# Editing an antibody Fv against a PemK/MazF family toxin

The target was a type II toxin-antitoxin system PemK/MazF family toxin from Chloroflexota.

Target sequence: MPSSRGDVILVPFPFSDLSATKVRPAVVISSAEYGAALPDLLLAAITSRVNRPGPFDLQLEDWLAAGLLFPSALKPVIATIDPARVVHTIGRLSERDLAAVDSILRRALDL

Starting Fv, with the heavy and light chains each numbered sequentially: VH: QVQLQQSGPELEKPGASVKISCKASGYTFTDLIINWVKQSHGKSLEWIGLIDVEDGLTSYNQKFRGKATLTVDKSSSTAYMDLLSLTSEDSAVYFCARLNVIYQDLEYWGSGTPVTVSS VL: DIELTQSPAIMSASPGEKVTMTCSASSSVNFLHWYQQKSGTSPKRWIYDVSKLGSGVPGRFSGSGSGNSYSLTISSVEAEDDATYYCQQSQRPPFTFGSGTKVEIK

In silico complex, binder last:
Amino acid sequence: MPSSRGDVILVPFPFSDLSATKVRPAVVISSAEYGAALPDLLLAAITSRVNRPGPFDLQLEDWLAAGLLFPSALKPVIATIDPARVVHTIGRLSERDLAAVDSILRRALDL
Amino acid sequence: QVQLQQSGPELEKPGASVKISCKASGYTFTDLIINWVKQSHGKSLEWIGLIDVEDGLTSYNQKFRGKATLTVDKSSSTAYMDLLSLTSEDSAVYFCARLNVIYQDLEYWGSGTPVTVSS
Amino acid sequence: DIELTQSPAIMSASPGEKVTMTCSASSSVNFLHWYQQKSGTSPKRWIYDVSKLGSGVPGRFSGSGSGNSYSLTISSVEAEDDATYYCQQSQRPPFTFGSGTKVEIK
């Protein structure tokens, strides 16, 4: 099944420390138009480290319904990946969480 | 290979508390999330909750809130479960199991810790 | 909570027979697994993510299904298959198990 915007997926997402690559949750943020034109997915990282939020971290309200095991936040860490590297789809963001993601990304990208 | 070593059998009186340990060993611990599962005689398996050994984050089955408390000692890769205010209904075998984060199955299981509550 | 209903609770089979057991979920799930447990032992991962065989699991075992209806099939049972098989969902907490299907080999 092809991934679509708002899907919560597991990917081998590299960390900034470069010491290890873990399988991590991420949300697909690429549009249908983007996916029709290009082979890659755009995604934003999800973290369970919510007790010390960074700048532009967005705490997800409906993380449980999205398939996440812990209270979680979207981080402003954006990457492209080959869809073949998607390990599994675990769920989907709620409408209100996806709307909040849209808002924080507009701020982060000055759009 | 991952191995989960659980503490030995417990015999306790009603109202007591017990602490069960689950020590993980093996070569790679990049994603160590320990689940706890109860199996009563004549009953199916019940998921109690899970704990991420790296940072101590937990998720509980609501049925076991107030009964079970999950903690970790990261330095020894050991997860613990405290069972409080024991009754005869708590008599069971308690398993720890490592979650496979990719498919969320319980890939490796400990040998189980029998807990018997009698007067 | 997502309830899993297994059927049958107990079945008997002779070596060489094909057996099928079912697991019905009260809500649609994507993460569905099966565990084998022999008397006095821990459960062992048997089939995971619907159809993937665990390490060392013989090829006579298969899993199938989607949504809220899943099955485990043994194409030709052998004496070593005498065990209880539990399905389990991990779509969302609380994770839940079926009550098990006990397979008795004659």

The structures were modelled rather than measured, so every effect on binding is a prediction.

1. With light Phe31 to Lys, in CDR-L1, the binder was predicted to bind better than the starting design. The start had no reliable pose, whereas this variant settled with the lysine just brushing target Gly67 and Ile90. A flexible, charged side chain may suit that spot better than a ring, though such faint contacts explain little. The edit was kept.

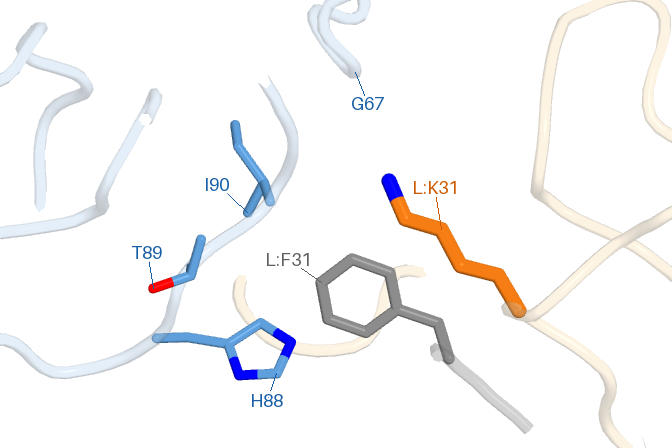
Light Phe31 to Lys near target Gly67 and Ile90, with the old side chain gray, the new one orange and target residues blue. These views use one predicted model apiece and draw its polar contacts as dashes; the text follows the consensus of the predictions, so the two can differ.

2. In silico, the heavy Ser59 to Trp variant's affinity declined relative to the best design so far. This CDR-H2 serine had lain at the edge of target Leu69 and Phe70, and with tryptophan the complex could no longer be placed reliably. The indole was probably too bulky, even beside hydrophobic neighbours. Serine stayed.

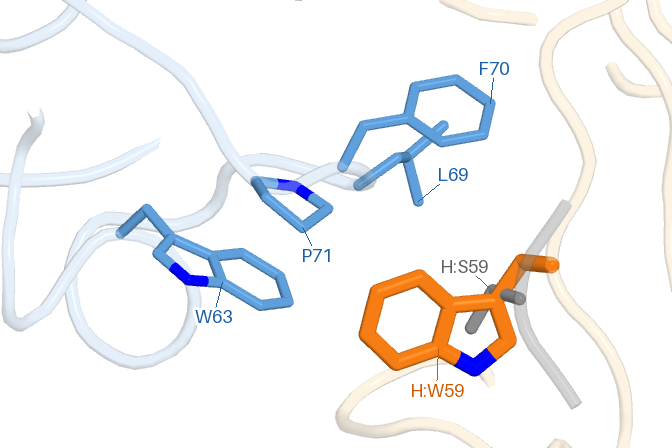
Heavy Ser59 to Trp, with target Leu69 and Phe70.

3. In the heavy Thr30 to Ser variant, predicted binding was about as strong as in the best design so far. Both residues only grazed target Lys22 from CDR-H1, so the threonine's methyl group apparently contributed little. The edit was not carried forward.

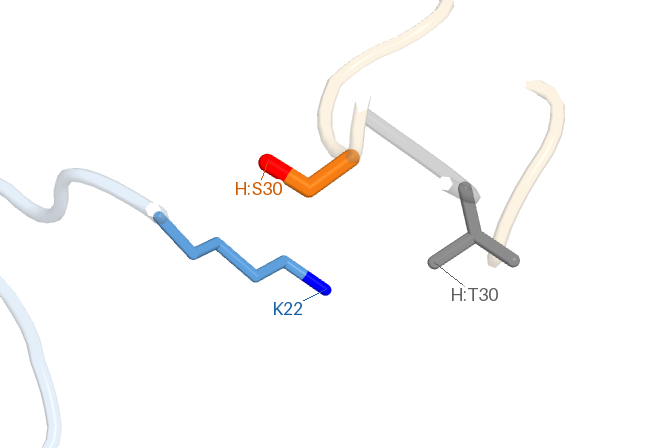
Heavy Thr30 to Ser near target Lys22, with the old binder laid onto the new pose.

4. Heavy Gln104 to Tyr came next, and the modelled binder now bound the target more readily. Glutamine at this CDR-H3 position had packed against target Leu69. Tyrosine kept that contact and added a hydrogen bond to the backbone of target Gly67, plausibly because its rigid ring can lie against the leucine while holding a hydroxyl out to the loop. Heavy Leu99 also came to pack on target Leu69, and heavy Ile102 on target Leu10. This became the best design so far.

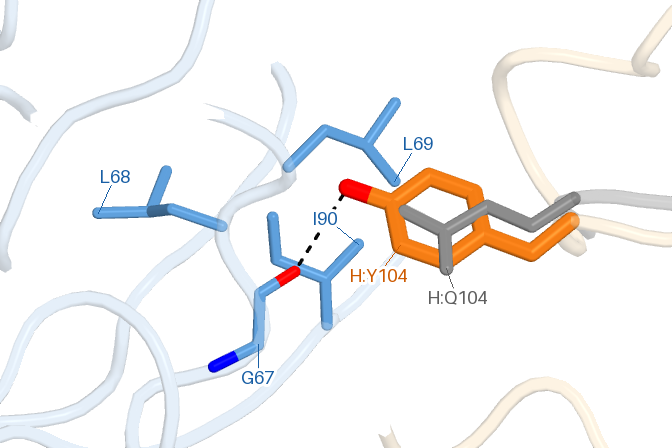
Heavy Gln104 to Tyr, with target Gly67 and Leu69.

5. As for heavy Leu57 to Ile, the binder ended up with weaker predicted binding. Either isomer rested on target Phe70 from CDR-H2, but the variant lost packing of heavy Asp52 on target Phe70 and of heavy Leu99 on target Leu69. A hydrogen bond from light Lys31 to the backbone of target Ile90 went too. Branching closer to the backbone may have shifted how the Fv sat. Leucine was retained.

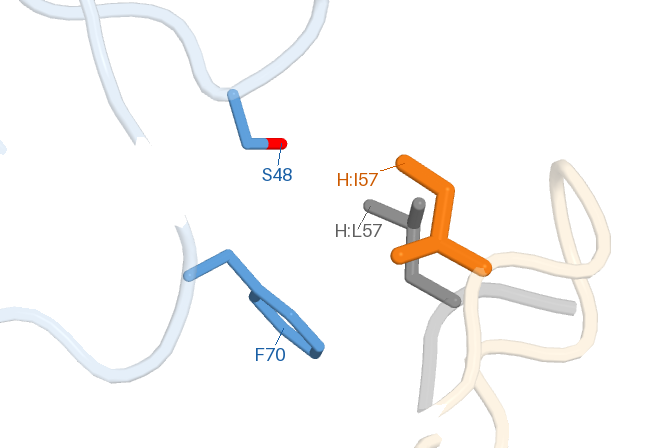
Heavy Leu57 to Ile, with target Ser48 and Phe70.

6. The heavy Tyr103 to Thr variant's computed affinity fell far below that of the best design so far. The CDR-H3 tyrosine had packed against target His88, which the short threonine hardly reached. Heavy Asp52, Leu99 and Ile102 also lost their packing on target Phe70, Leu69 and Leu10, respectively. A new salt bridge from heavy Asp31 to target Lys22, and new packing of heavy Leu50 and light Phe95 on target Leu69, did not compensate. The ring probably helped seat the whole loop, and it stayed.

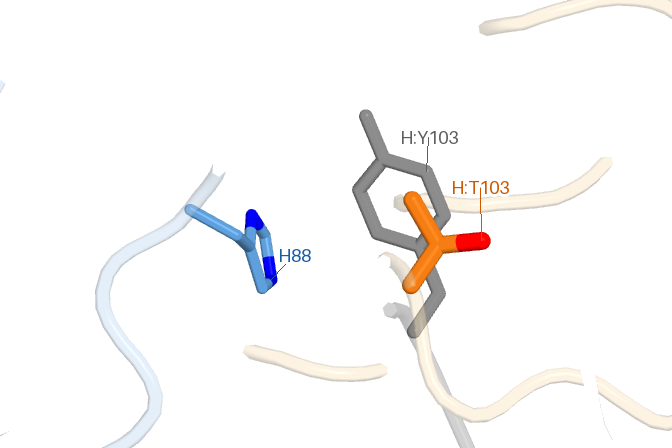
Heavy Tyr103 to Thr, with target His88.

7. In the heavy Asp52 to Gln variant, the modelled association was on par with the best design so far. Both side chains packed against target Phe70 from CDR-H2, suggesting that this contact did not depend on the negative charge. Aspartate was left in place.

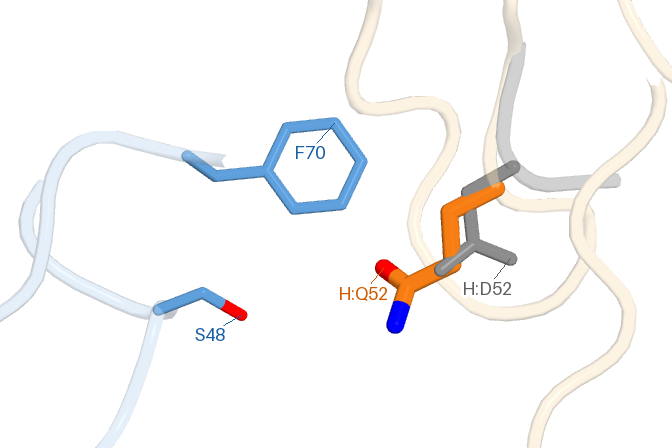
Heavy Asp52 to Gln, with target Ser48 and Phe70.

8. After heavy Thr58 to Asn, the binder was expected to bind much as before. This CDR-H2 position only skimmed target Phe70 with either residue, so exchanging one small polar group for another presumably mattered little. The edit was not adopted.

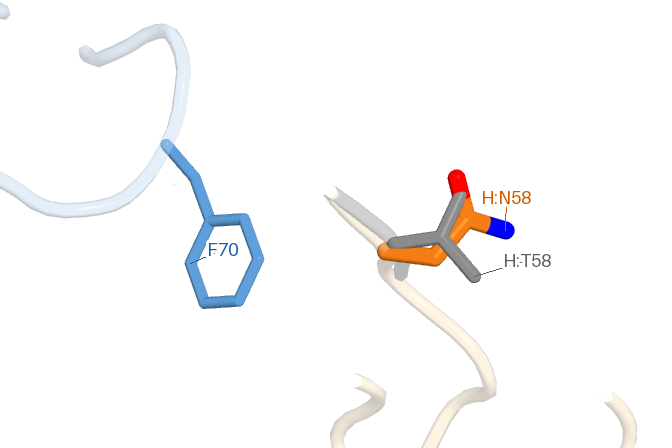
Heavy Thr58 to Asn, with target Phe70.

9. With light Arg92 to Met, in CDR-L3, the binder ended up binding better in the prediction. Arginine had made no consistent contact with the target, while methionine packed against target Leu64 in a short helix. A flexible, nonpolar side chain can cover a leucine without the cost of burying a charge, which likely explains the gain. The edit was carried forward.

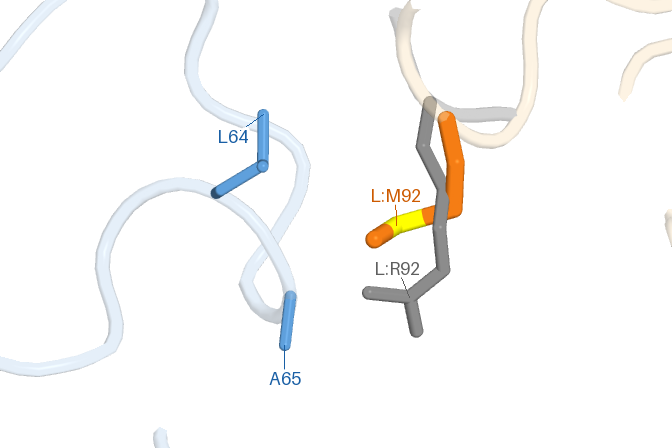
Light Arg92 to Met, with target Leu64 and Ala65.

10. In silico, the heavy Val101 to Ile variant's affinity dropped below that of the best design so far. The CDR-H3 valine had lightly touched target Leu10 and Val23. Isoleucine packed properly on target Val23, but neighbouring heavy Ile102 lost its packing on target Leu10. The extra carbon may have nudged the loop away from these strands, so valine stayed.

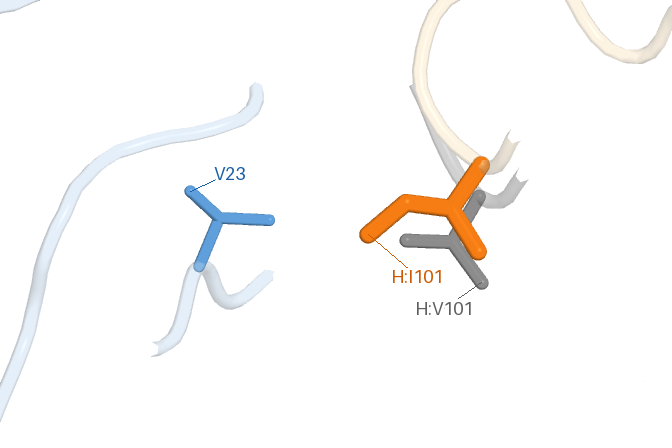
Heavy Val101 to Ile, with target Val23.

11. In the light Pro93 to Leu variant, predicted binding was stronger than in the best design so far. Proline in CDR-L3 had packed on target Leu64 alone, whereas leucine reached target Leu69 as well. Light Met92 added packing on target Ala65, and heavy Ser59 gained a hydrogen bond to the backbone of target Leu69. Heavy Leu99 and Ile102 gave up their packing on target Leu69 and Leu10, respectively, but bridging the helix and loop with a longer hydrophobic side chain apparently outweighed that. The edit was kept.

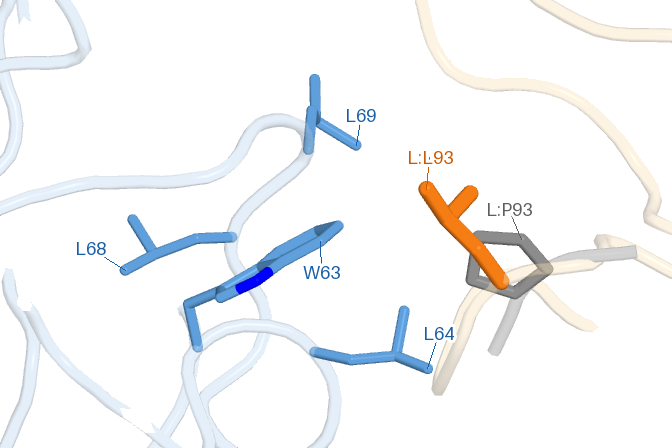
Light Pro93 to Leu, with target Leu64 and Leu69.

12. Heavy Ile33 to Ala followed, and the modelled binder now bound the target far less readily. The CDR-H1 isoleucine had only brushed target Leu69 and Phe70, and alanine made no lasting contact. So small a loss does not account for so large a drop, although isoleucine may have supported the surrounding binder residues. It was retained.

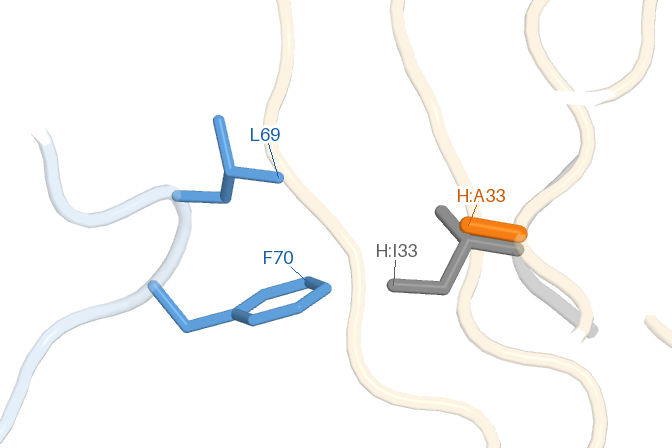
Heavy Ile33 to Ala, with target Leu69 and Phe70.

13. As for heavy Tyr104 to Phe, predicted binding ended up far worse. Phenylalanine still packed on target Leu69 and also reached target Ile90, but the hydrogen bond to the backbone of target Gly67 was gone. So was a salt bridge between heavy Asp31 and target Arg24. Since only the hydroxyl had been removed, it probably anchored the pose in a way that extra packing could not replace. Tyrosine stayed.

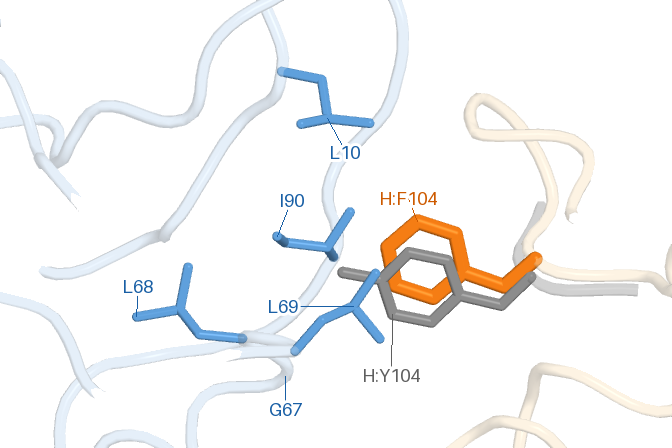
Heavy Tyr104 to Phe, with target Gly67, Leu69 and Ile90.

14. The light Leu93 to Ile variant's computed affinity was about level with the best design so far. Isoleucine packed on target Leu64 and Leu69 as leucine had, suggesting that this site tolerated either branching pattern. The salt bridge from heavy Asp31 to target Arg24 disappeared here too, without an evident penalty, so its loss alone is unlikely to explain the previous variant. Leucine was kept.

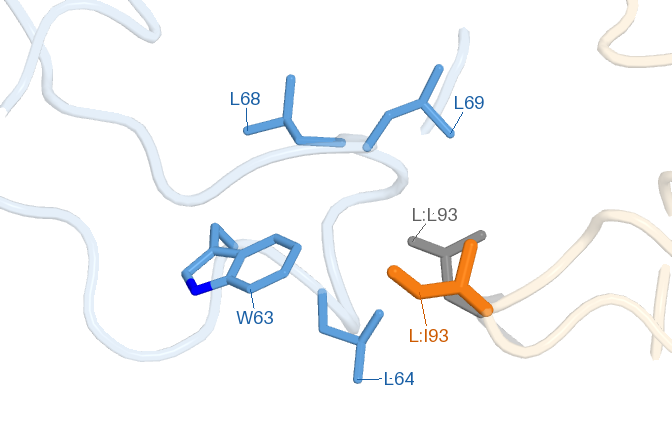
Light Leu93 to Ile, with target Leu64 and Leu69.

15. In the heavy Leu99 to Gln variant, modelled binding was far weaker than in the best design so far. Both residues made only marginal contact with target Leu69 from CDR-H3. However, heavy Tyr104 lost its hydrogen bond to target Gly67, and heavy Asp31 its salt bridge with target Arg24. A polar amide may have unsettled the packing that positioned the tyrosine. The edit was dropped.

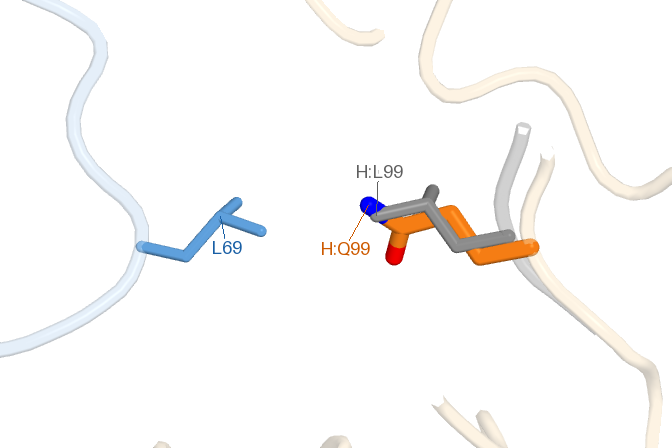
Heavy Leu99 to Gln, with target Leu69.

The best design overall was variant 11, which combined light Phe31 to Lys, heavy Gln104 to Tyr, light Arg92 to Met and light Pro93 to Leu. It was predicted to bind far better than the start, with a confidently modelled interface.

Final design: VH: QVQLQQSGPELEKPGASVKISCKASGYTFTDLIINWVKQSHGKSLEWIGLIDVEDGLTSYNQKFRGKATLTVDKSSSTAYMDLLSLTSEDSAVYFCARLNVIYYDLEYWGSGTPVTVSS VL: DIELTQSPAIMSASPGEKVTMTCSASSSVNKLHWYQQKSGTSPKRWIYDVSKLGSGVPGRFSGSGSGNSYSLTISSVEAEDDATYYCQQSQMLPFTFGSGTKVEIK

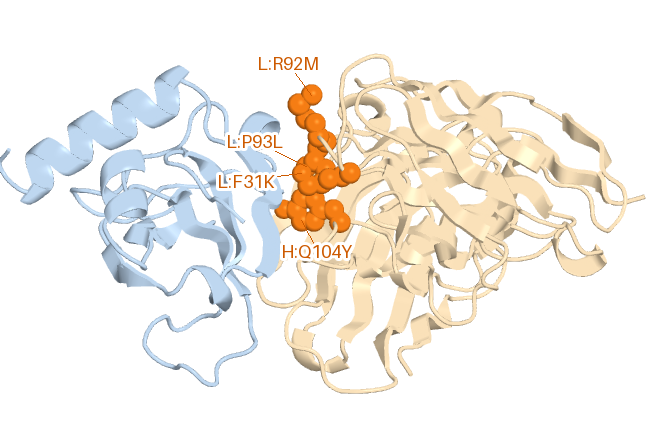
The whole final complex, with the target pale blue, the binder pale orange and the side chains that differ from the start as orange spheres.

The predictions favor a binder that covers the target's hydrophobic Leu64, Ala65, Leu69 and Phe70 with medium-sized nonpolar side chains. That means methionine at light 92, leucine or isoleucine at light 93, and leucine at heavy 57. Heavy Leu50 added packing on target Leu69 and Phe70, while heavy 52 accepted aspartate or glutamine.

They also favor hydrogen bonds to the target's backbone, above all from heavy Tyr104 to Gly67, along with heavy Ser59 to Leu69 and light Lys31 to Ile90. On the target's strands, His88 appeared to want a large ring at heavy 103, with heavy Ile102 packing alongside on target Val87 and His88. The salt bridge from heavy Asp31 to target Arg24 seemed more dispensable, and heavy 30 and 58 tolerated small polar swaps.

The models argue against removing the hydroxyl at heavy 104, shrinking heavy 103, adding bulk at heavy 59 or 101, or putting isoleucine at heavy 57. They also favor leaving heavy Ile33 and Leu99 large and nonpolar, since both hardly touched the target, yet replacing either sharply weakened predicted binding.